The target is a MarR family transcriptional regulator from Actinomycetes.

Target sequence (its residues carry no prefix below): MPAKSPKPKKSKASHEVEVRRVYDPPEPVDGVRVLVDRLWPRGMAKGDERIAGVEWCKDVAPSSELRTWYGHEEERFGEFAERYRAELAEGAAGEALAHLRELAAGGPLTLLTSTKAVPLSHAAVLREVLGEG

Starting antibody Fv (heavy chain H: and light chain L:, each numbered sequentially): VH: EVQLQESGPSLVKPSQTLSLTCSVTGDSITKYIWSWIRKFPGNKLEYMGYIFFNGDTDYHPSLKSRISITRDTSKNQHYLQLSSVTTEDTATYYCANQDYDYWGEGTLVTVSA VL: DIVLTQSPATLSVTPGDSVSLSCRASQSVEDELHWYQQKSHESPRLLIKYADELESGIPSRFSGSGSGTDFTLSINSVETEDFGMYFCQQVFNLPFTFGGGTKLEIK

Predicted starting complex, target first:
Amino acid sequence: MPAKSPKPKKSKASHEVEVRRVYDPPEPVDGVRVLVDRLWPRGMAKGDERIAGVEWCKDVAPSSELRTWYGHEEERFGEFAERYRAELAEGAAGEALAHLRELAAGGPLTLLTSTKAVPLSHAAVLREVLGEG
Amino acid sequence: EVQLQESGPSLVKPSQTLSLTCSVTGDSITKYIWSWIRKFPGNKLEYMGYIFFNGDTDYHPSLKSRISITRDTSKNQHYLQLSSVTTEDTATYYCANQDYDYWGEGTLVTVSA
Amino acid sequence: DIVLTQSPATLSVTPGDSVSLSCRASQSVEDELHWYQQKSHESPRLLIKYADELESGIPSRFSGSGSGTDFTLSINSVETEDFGMYFCQQVFNLPFTFGGGTKLEIK
Repeated sequence: MPAKSPKPKKSKASHEVEVRRVYDPPEPVDGVRVLVDRLWPRGMAKGDERIAGVEWCKDVAPSSELRTWYGHEEERFGEFAERYRAELAEGAAGEALAHLRELAAGGPLTLLTSTKAVPLSHAAVLREVLGEG
Repeated sequence: EVQLQESGPSLVKPSQTLSLTCSVTGDSITKYIWSWIRKFPGNKLEYMGYIFFNGDTDYHPSLKSRISITRDTSKNQHYLQLSSVTTEDTATYYCANQDYDYWGEGTLVTVSA
Repeated sequence: DIVLTQSPATLSVTPGDSVSLSCRASQSVEDELHWYQQKSHESPRLLIKYADELESGIPSRFSGSGSGTDFTLSINSVETEDFGMYFCQQVFNLPFTFGGGTKLEIK
């Protein structure tokens, strides 16, 4: 919980956003844990301890069209990030982003993804976006 | 051990609705995401759709207007309906979980006048 | 749709040979690629998940490799029970798609 100061304390919670793989063991410091993939993680039955208490926020994930085009190719990351930010500006993705901002304002927020190359993932873009608020 | 078994008619006439049941034993269907897959003559496999823990579905775009996947958690069963079938829907139909490590035995459905 | 192209279409070998089966994706699927075996009158059997993870209960003579667009299923010292069809499947993006298969047959 961020240290209290008059009224603006909650506006600083965005610096507490982290990204982890959904397959990593949960840590108490994770705070609120939210899965941000459109597809459910492989090998995870409902009730798996690694996804216990995790909210699935699939609407924040990139569109299927954008994900298919990107393919996690490193040379495309810059354009991917621009196009994903545009998707996050409106529609269901924008509403989902607003929800994540509310969660981040309430305390530590950890974004979970099954993506192996986390620095090239949409979750990495989300962390940057949430840090800009 | 989870086991899956498909059942339903083996012969369906064109323009009718194909209806299949996947019966699951060994665990609750509420623990998994379930998928329907079909194999055409000539060994072509096609993902058809899935049903998620909360009942939400995703369907192959080419089937979206004709397909329905539903479930009955009290019977531990999930169901496939495919409307307006043609002879091109002749295939062996399988149910499986999302990770594809549990498959039913498959059931051949022939669509013929 | 992501197209998976398997080669060769048929591979004729003698038991004891070591073989490699190819699956090429039309675009990157990262490691989200599964391999299946299907024998006559049986359902598909998952062999390799996520490009290189051997499924529990599958003999260690099977292995998978690759990432992105090029994937290989290897069988070290083929046994008589290994003959049949082999399929790859991408689970990277909907709709999930399968390759056309490779038939492994006895020479």

All the structures and outcomes described here were computed, and none was measured in an experiment.

The first trial was H:I33V + H:F52D. H:Ile33, in CDR-H1, rested against Trp40, and H:Phe52, in CDR-H2, against Trp56. The variant's predicted grip on the target tightened, and it became the working design. The valine still touched Trp40, while the aspartate kept the Trp56 contact and added a salt bridge to Lys58. That charge pairing was a plausible source of the gain, but two residues had changed and the binder had also shifted on the target.

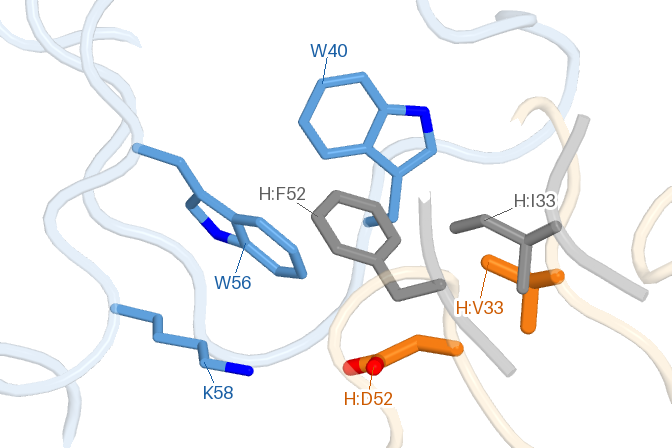
H:F52D and H:I33V beside Trp40, Trp56 and Lys58, with old side chains in gray, new ones in orange and target residues in blue. Here and below, any dashes link polar atoms that lie close in one sampled model; a bond that most other predictions lack is treated as absent in the text.

Trial 2 made a single edit in CDR-L3, L:F92D, where the phenylalanine lay against His72. With it, the binder was expected to bind more tightly, and the edit was kept. The pose moved again. The aspartate formed a salt bridge with Arg67, hydrogen-bonded to it through its own backbone, and both touched and hydrogen-bonded to His72. A carboxylate probably suited the space between an arginine and a histidine better than a nonpolar ring did.

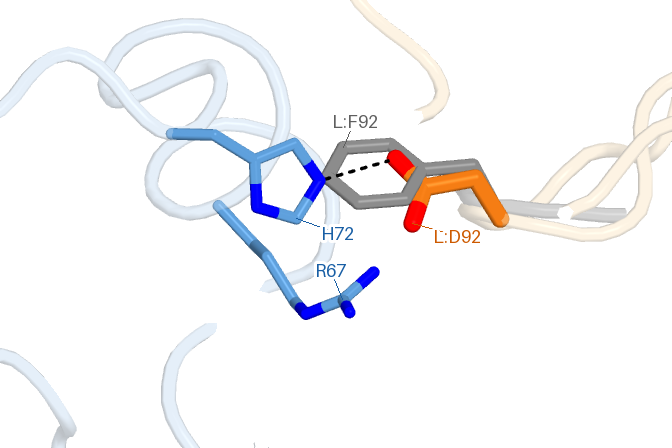
L:F92D with Arg67 and His72, the old binder laid onto the new pose.

Trial 3 combined H:V33I + H:F53E + L:S28N. By now H:Val33 had no lasting contact, H:Phe53 packed against Trp40, Lys46 and Trp56, and L:Ser28 in CDR-L1 touched His72. In the prediction the set appeared highly detrimental to binding, and it was dropped. The isoleucine reached Trp56 and the asparagine stayed on His72. The glutamate paired with Lys46 but left both tryptophans, which may have been a poor exchange for a well-surrounded aromatic ring.

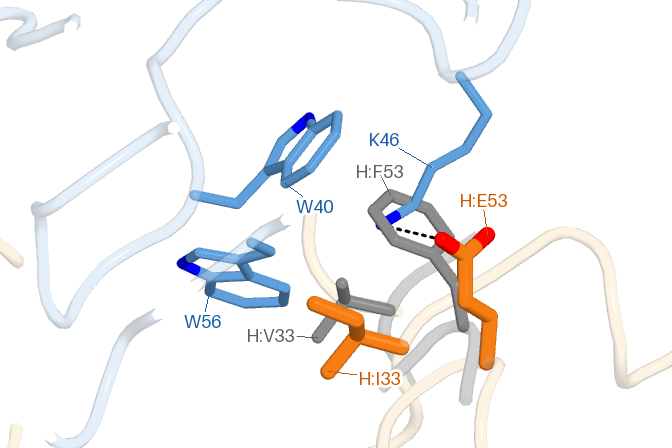
H:F53E and H:V33I with Trp40, Lys46 and Trp56.

Trial 4 took H:V33I alone, replacing the valine that sat out of steady reach of the target. The modelled grip tightened, so isoleucine returned to the working design. It packed on both Trp40 and Trp56, its extra carbon apparently bridging a gap in the current pose. This also pointed to H:F53E, L:S28N or both as the trouble in trial 3.

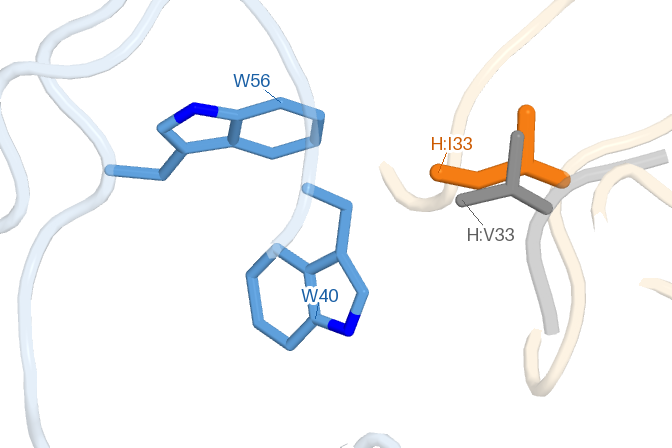
H:V33I with Trp40 and Trp56.

Trial 5 was L:E30G + L:L94E. L:Glu30 in CDR-L1 touched and hydrogen-bonded to His72, and L:Leu94 in CDR-L3 lay against Arg38 and Leu39. With this pair, the binder was expected to bind far less tightly, and neither edit was kept. The glycine only grazed His72. The new glutamate made a salt bridge with Arg38 but gave up Leu39, and neighbouring L:Asn93 lost its hydrogen bonds to Ser64 and Thr68. Lost packing at either edited position could have outweighed the new charge pair.

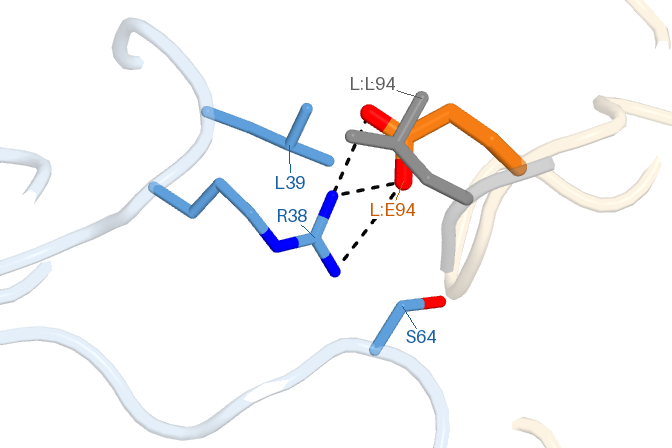
L:L94E with Arg38, Leu39 and Ser64.

Trial 6 reversed a charge in CDR-L1 with L:D31K. The aspartate had formed salt bridges with Arg42 and Lys116. The edit appeared inconsequential for predicted binding, and the working design stayed as it was. The lysine made no stable contact. Perhaps those bridges were exposed to water and worth little, while the flexible lysine could turn away from the positive charges.

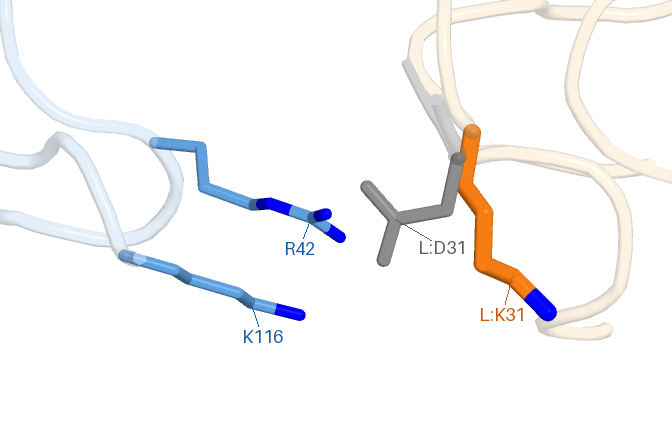
L:D31K with Arg42 and Lys116.

Trial 7 brought together H:D52P + L:Y50E + L:L94T. H:Asp52 touched Trp56 and paired with Lys58, L:Tyr50 in CDR-L2 packed on Arg42, and L:Leu94 covered Arg38 and Leu39. The computed grip loosened sharply, and the variant was set aside. The proline kept Trp56 but lost the salt bridge, while H:Ile33 and H:Phe53 came away from that tryptophan. The glutamate paired with Arg42, and the threonine hydrogen-bonded to Arg38 and, through its backbone, to Ser64. New polar bonds seemed unable to replace the lost packing, though no single edit could be blamed.

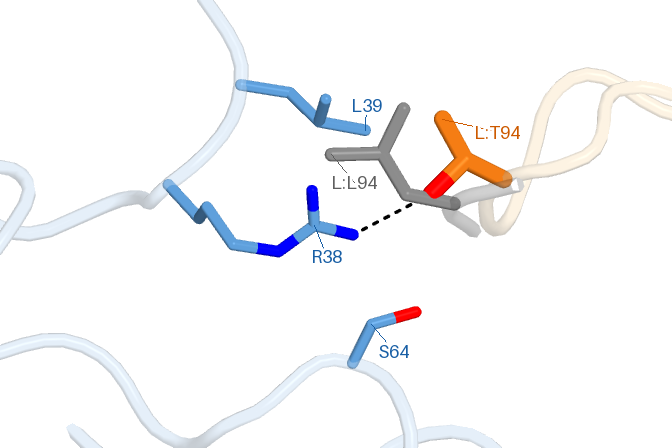
L:L94T with Arg38, Leu39 and Ser64.

Trial 8 was L:D92F, exchanging the aspartate that engaged Arg67 and His72 for the original phenylalanine. With it, the binder was expected to bind much less tightly, so the aspartate stayed. The ring packed on Arg67, Gly71 and His72, and the backbone hydrogen bond survived. The salt bridge and the hydrogen bond to His72 did not, suggesting that this site valued polar partners over bulk.

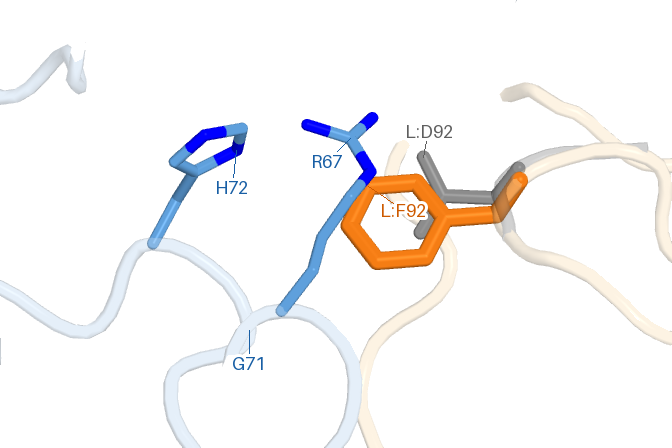
L:D92F with Arg67, Gly71 and His72.

Trial 9 was H:K31E + L:E30L + L:L54S. H:Lys31 in CDR-H1 only brushed Lys46, L:Glu30 touched and hydrogen-bonded to His72, and L:Leu54 in CDR-L2 had no regular contact. The combination appeared beneficial to predicted binding, and all three edits entered the working design. H:Glu31 formed a salt bridge with Lys46, L:Leu30 packed on His72 without the hydrogen bond, and the serine stayed clear of the target. Turning a like-charged neighbour of Lys46 into a partner was an appealing explanation, although none of these edits was tested alone.

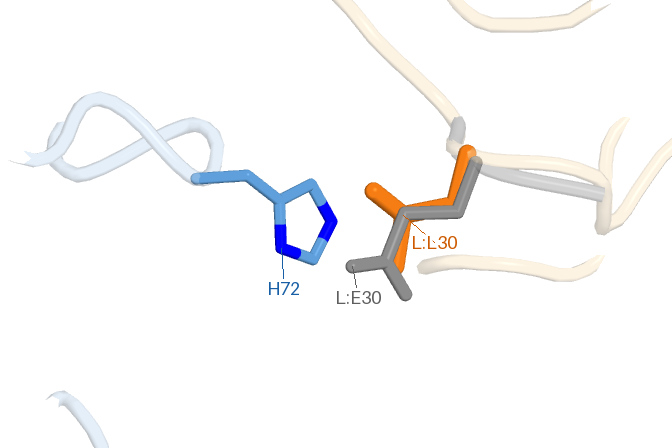
L:E30L with His72.

Trial 10 tried L:L94H, replacing the leucine that rested on Arg38 and Leu39. The predicted grip loosened, and the leucine was retained. The histidine left both residues and made only glancing contact with Ser64 and Thr68, while L:Asn93 lost its hydrogen bond to the Ser64 backbone. Like glutamate and threonine before it, histidine failed to cover Leu39, so the position probably needed a nonpolar side chain.

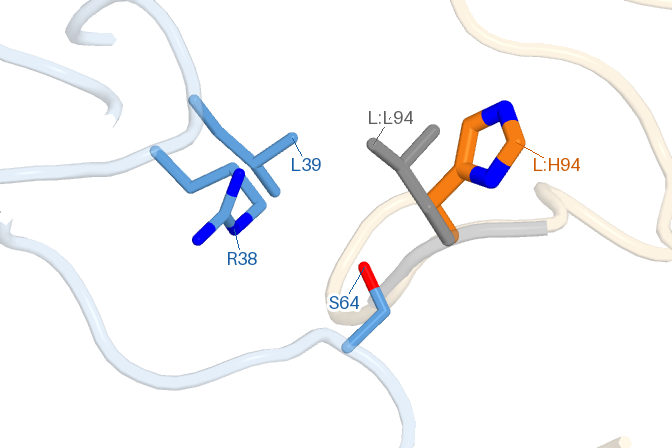
L:L94H with Arg38, Leu39 and Ser64.

Trial 11 combined H:N54Y + H:Y100F + L:D92F. Neither H:Asn54 in CDR-H2 nor H:Tyr100 in CDR-H3 touched the target consistently, whereas L:Asp92 held Arg67 and His72. With these edits, the binder was expected to bind far less tightly, and they were discarded. H:Tyr54 reached Lys46, H:Phe100 stayed out of contact, and L:Phe92 packed on Arg67 and Gly71. Given trial 8, losing the aspartate was probably enough to explain the drop.

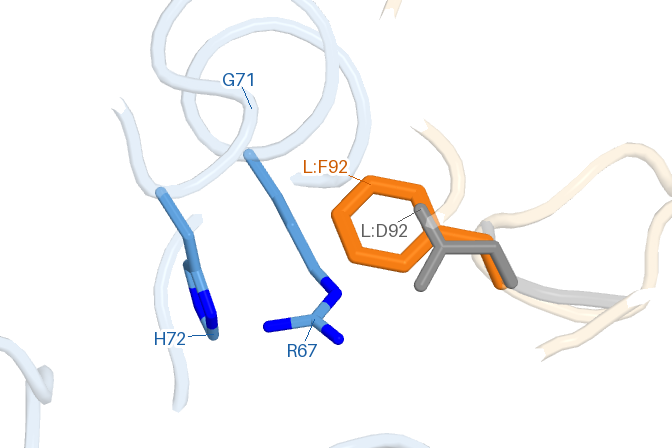
L:D92F with Arg67, Gly71 and His72.

Trial 12 was H:I33L + H:D52K + L:E32G. H:Ile33 spanned Trp40 and Trp56, H:Asp52 touched Trp56 and paired with Lys58, and L:Glu32 in CDR-L1 paired with Arg42. The set appeared strongly detrimental to modelled binding and was not adopted. The leucine reached only Trp40, the lysine stayed on Trp56 but brought a positive charge close to Lys58, and the glycine lost Arg42. The bridge from H:Glu31 to Lys46 also disappeared. Repulsion, poorer packing and lost salt bridges could all have contributed.

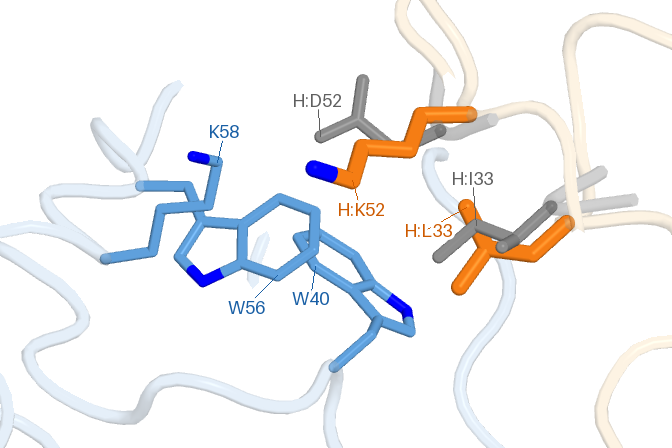
H:D52K and H:I33L with Trp40, Trp56 and Lys58.

Trial 13 paired L:Y50R + L:D92F. The tyrosine lay on Arg42, and the aspartate bound Arg67 and His72. The variant's computed grip loosened greatly, leaving the working design unchanged. The phenylalanine again had no salt bridge to offer Arg67. The new arginine hardly reached Arg42 and Gly43, and both L:Asp31 and L:Glu32 lost their bridges to Arg42. The added positive charge may have disturbed that cluster, but L:D92F had already caused a large predicted loss by itself.

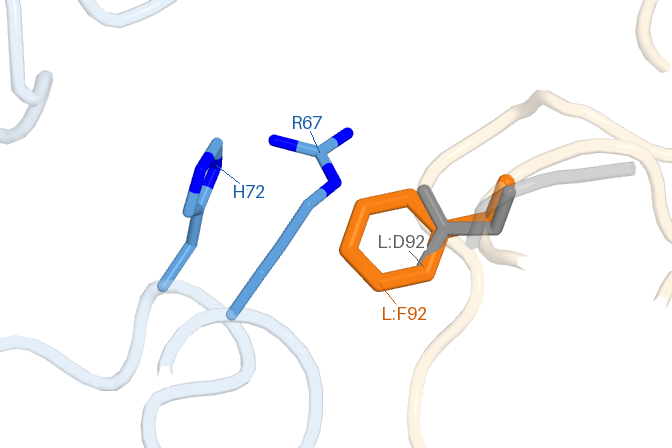
L:D92F with Arg67 and His72.

Trial 14 was H:Y50S, at a CDR-H2 tyrosine that only skimmed Arg38 and Lys58. With it, the binder was expected to bind about as tightly as before, and the edit was not carried forward. The serine made no persistent contact, and the ring it replaced had apparently contributed little.

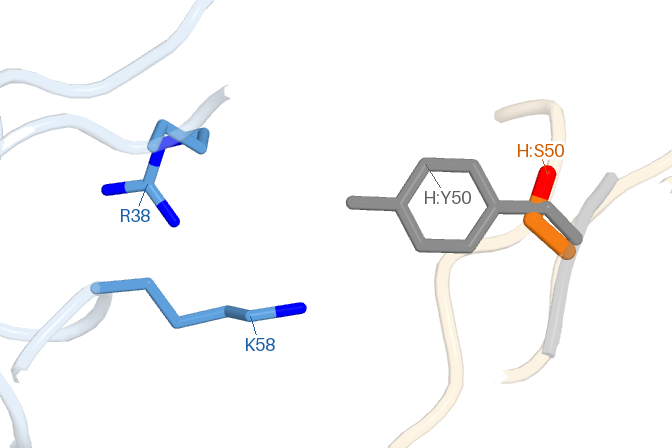
H:Y50S with Arg38 and Lys58.

The best design overall came from trial 9 and carried H:K31E + H:F52D + L:E30L + L:L54S + L:F92D. It was predicted to bind far more tightly than the starting antibody, with a confidently modelled interface.

Final sequence: VH: EVQLQESGPSLVKPSQTLSLTCSVTGDSITEYIWSWIRKFPGNKLEYMGYIDFNGDTDYHPSLKSRISITRDTSKNQHYLQLSSVTTEDTATYYCANQDYDYWGEGTLVTVSA VL: DIVLTQSPATLSVTPGDSVSLSCRASQSVLDELHWYQQKSHESPRLLIKYADESESGIPSRFSGSGSGTDFTLSINSVETEDFGMYFCQQVDNLPFTFGGGTKLEIK

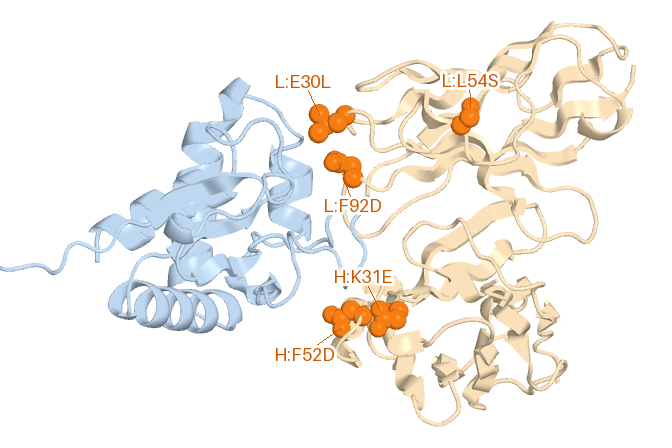
The whole final complex, with the target in pale blue, the binder in pale orange and side chains that differ from the start as orange spheres.

The predictions favored acidic side chains facing particular positive charges on this target. The clearest case was L:Asp92, against the helical Arg67 and nearby His72. H:Asp52 by Lys58 and H:Glu31 by Lys46 fitted the same pattern, though both arrived alongside other edits. Between the charges, the predictions favored nonpolar packing on the target's loops: H:Ile33 on Trp40 and Trp56, L:Leu94 on Arg38 and Leu39 and, less certainly, the H:Phe53 ring among the tryptophans. L:Asn93 supplied hydrogen bonds to Ser64, Arg67 and Thr68, and L:Tyr50 and acidic light-chain neighbours surrounded Arg42, while L:Asp31 and H:Tyr50 each tolerated a substitution.

The models argued against phenylalanine at L:92, polar residues at L:94 and shortening H:Ile33 to valine in the final pose. More tentatively, they disfavored positive charges at H:52 or L:50. An acid was not welcome beside every basic residue, either: each variant that gave up the packing of H:Phe53, L:Tyr50 or L:Leu94 for a salt bridge was predicted to bind much more weakly, although all of them carried other edits too.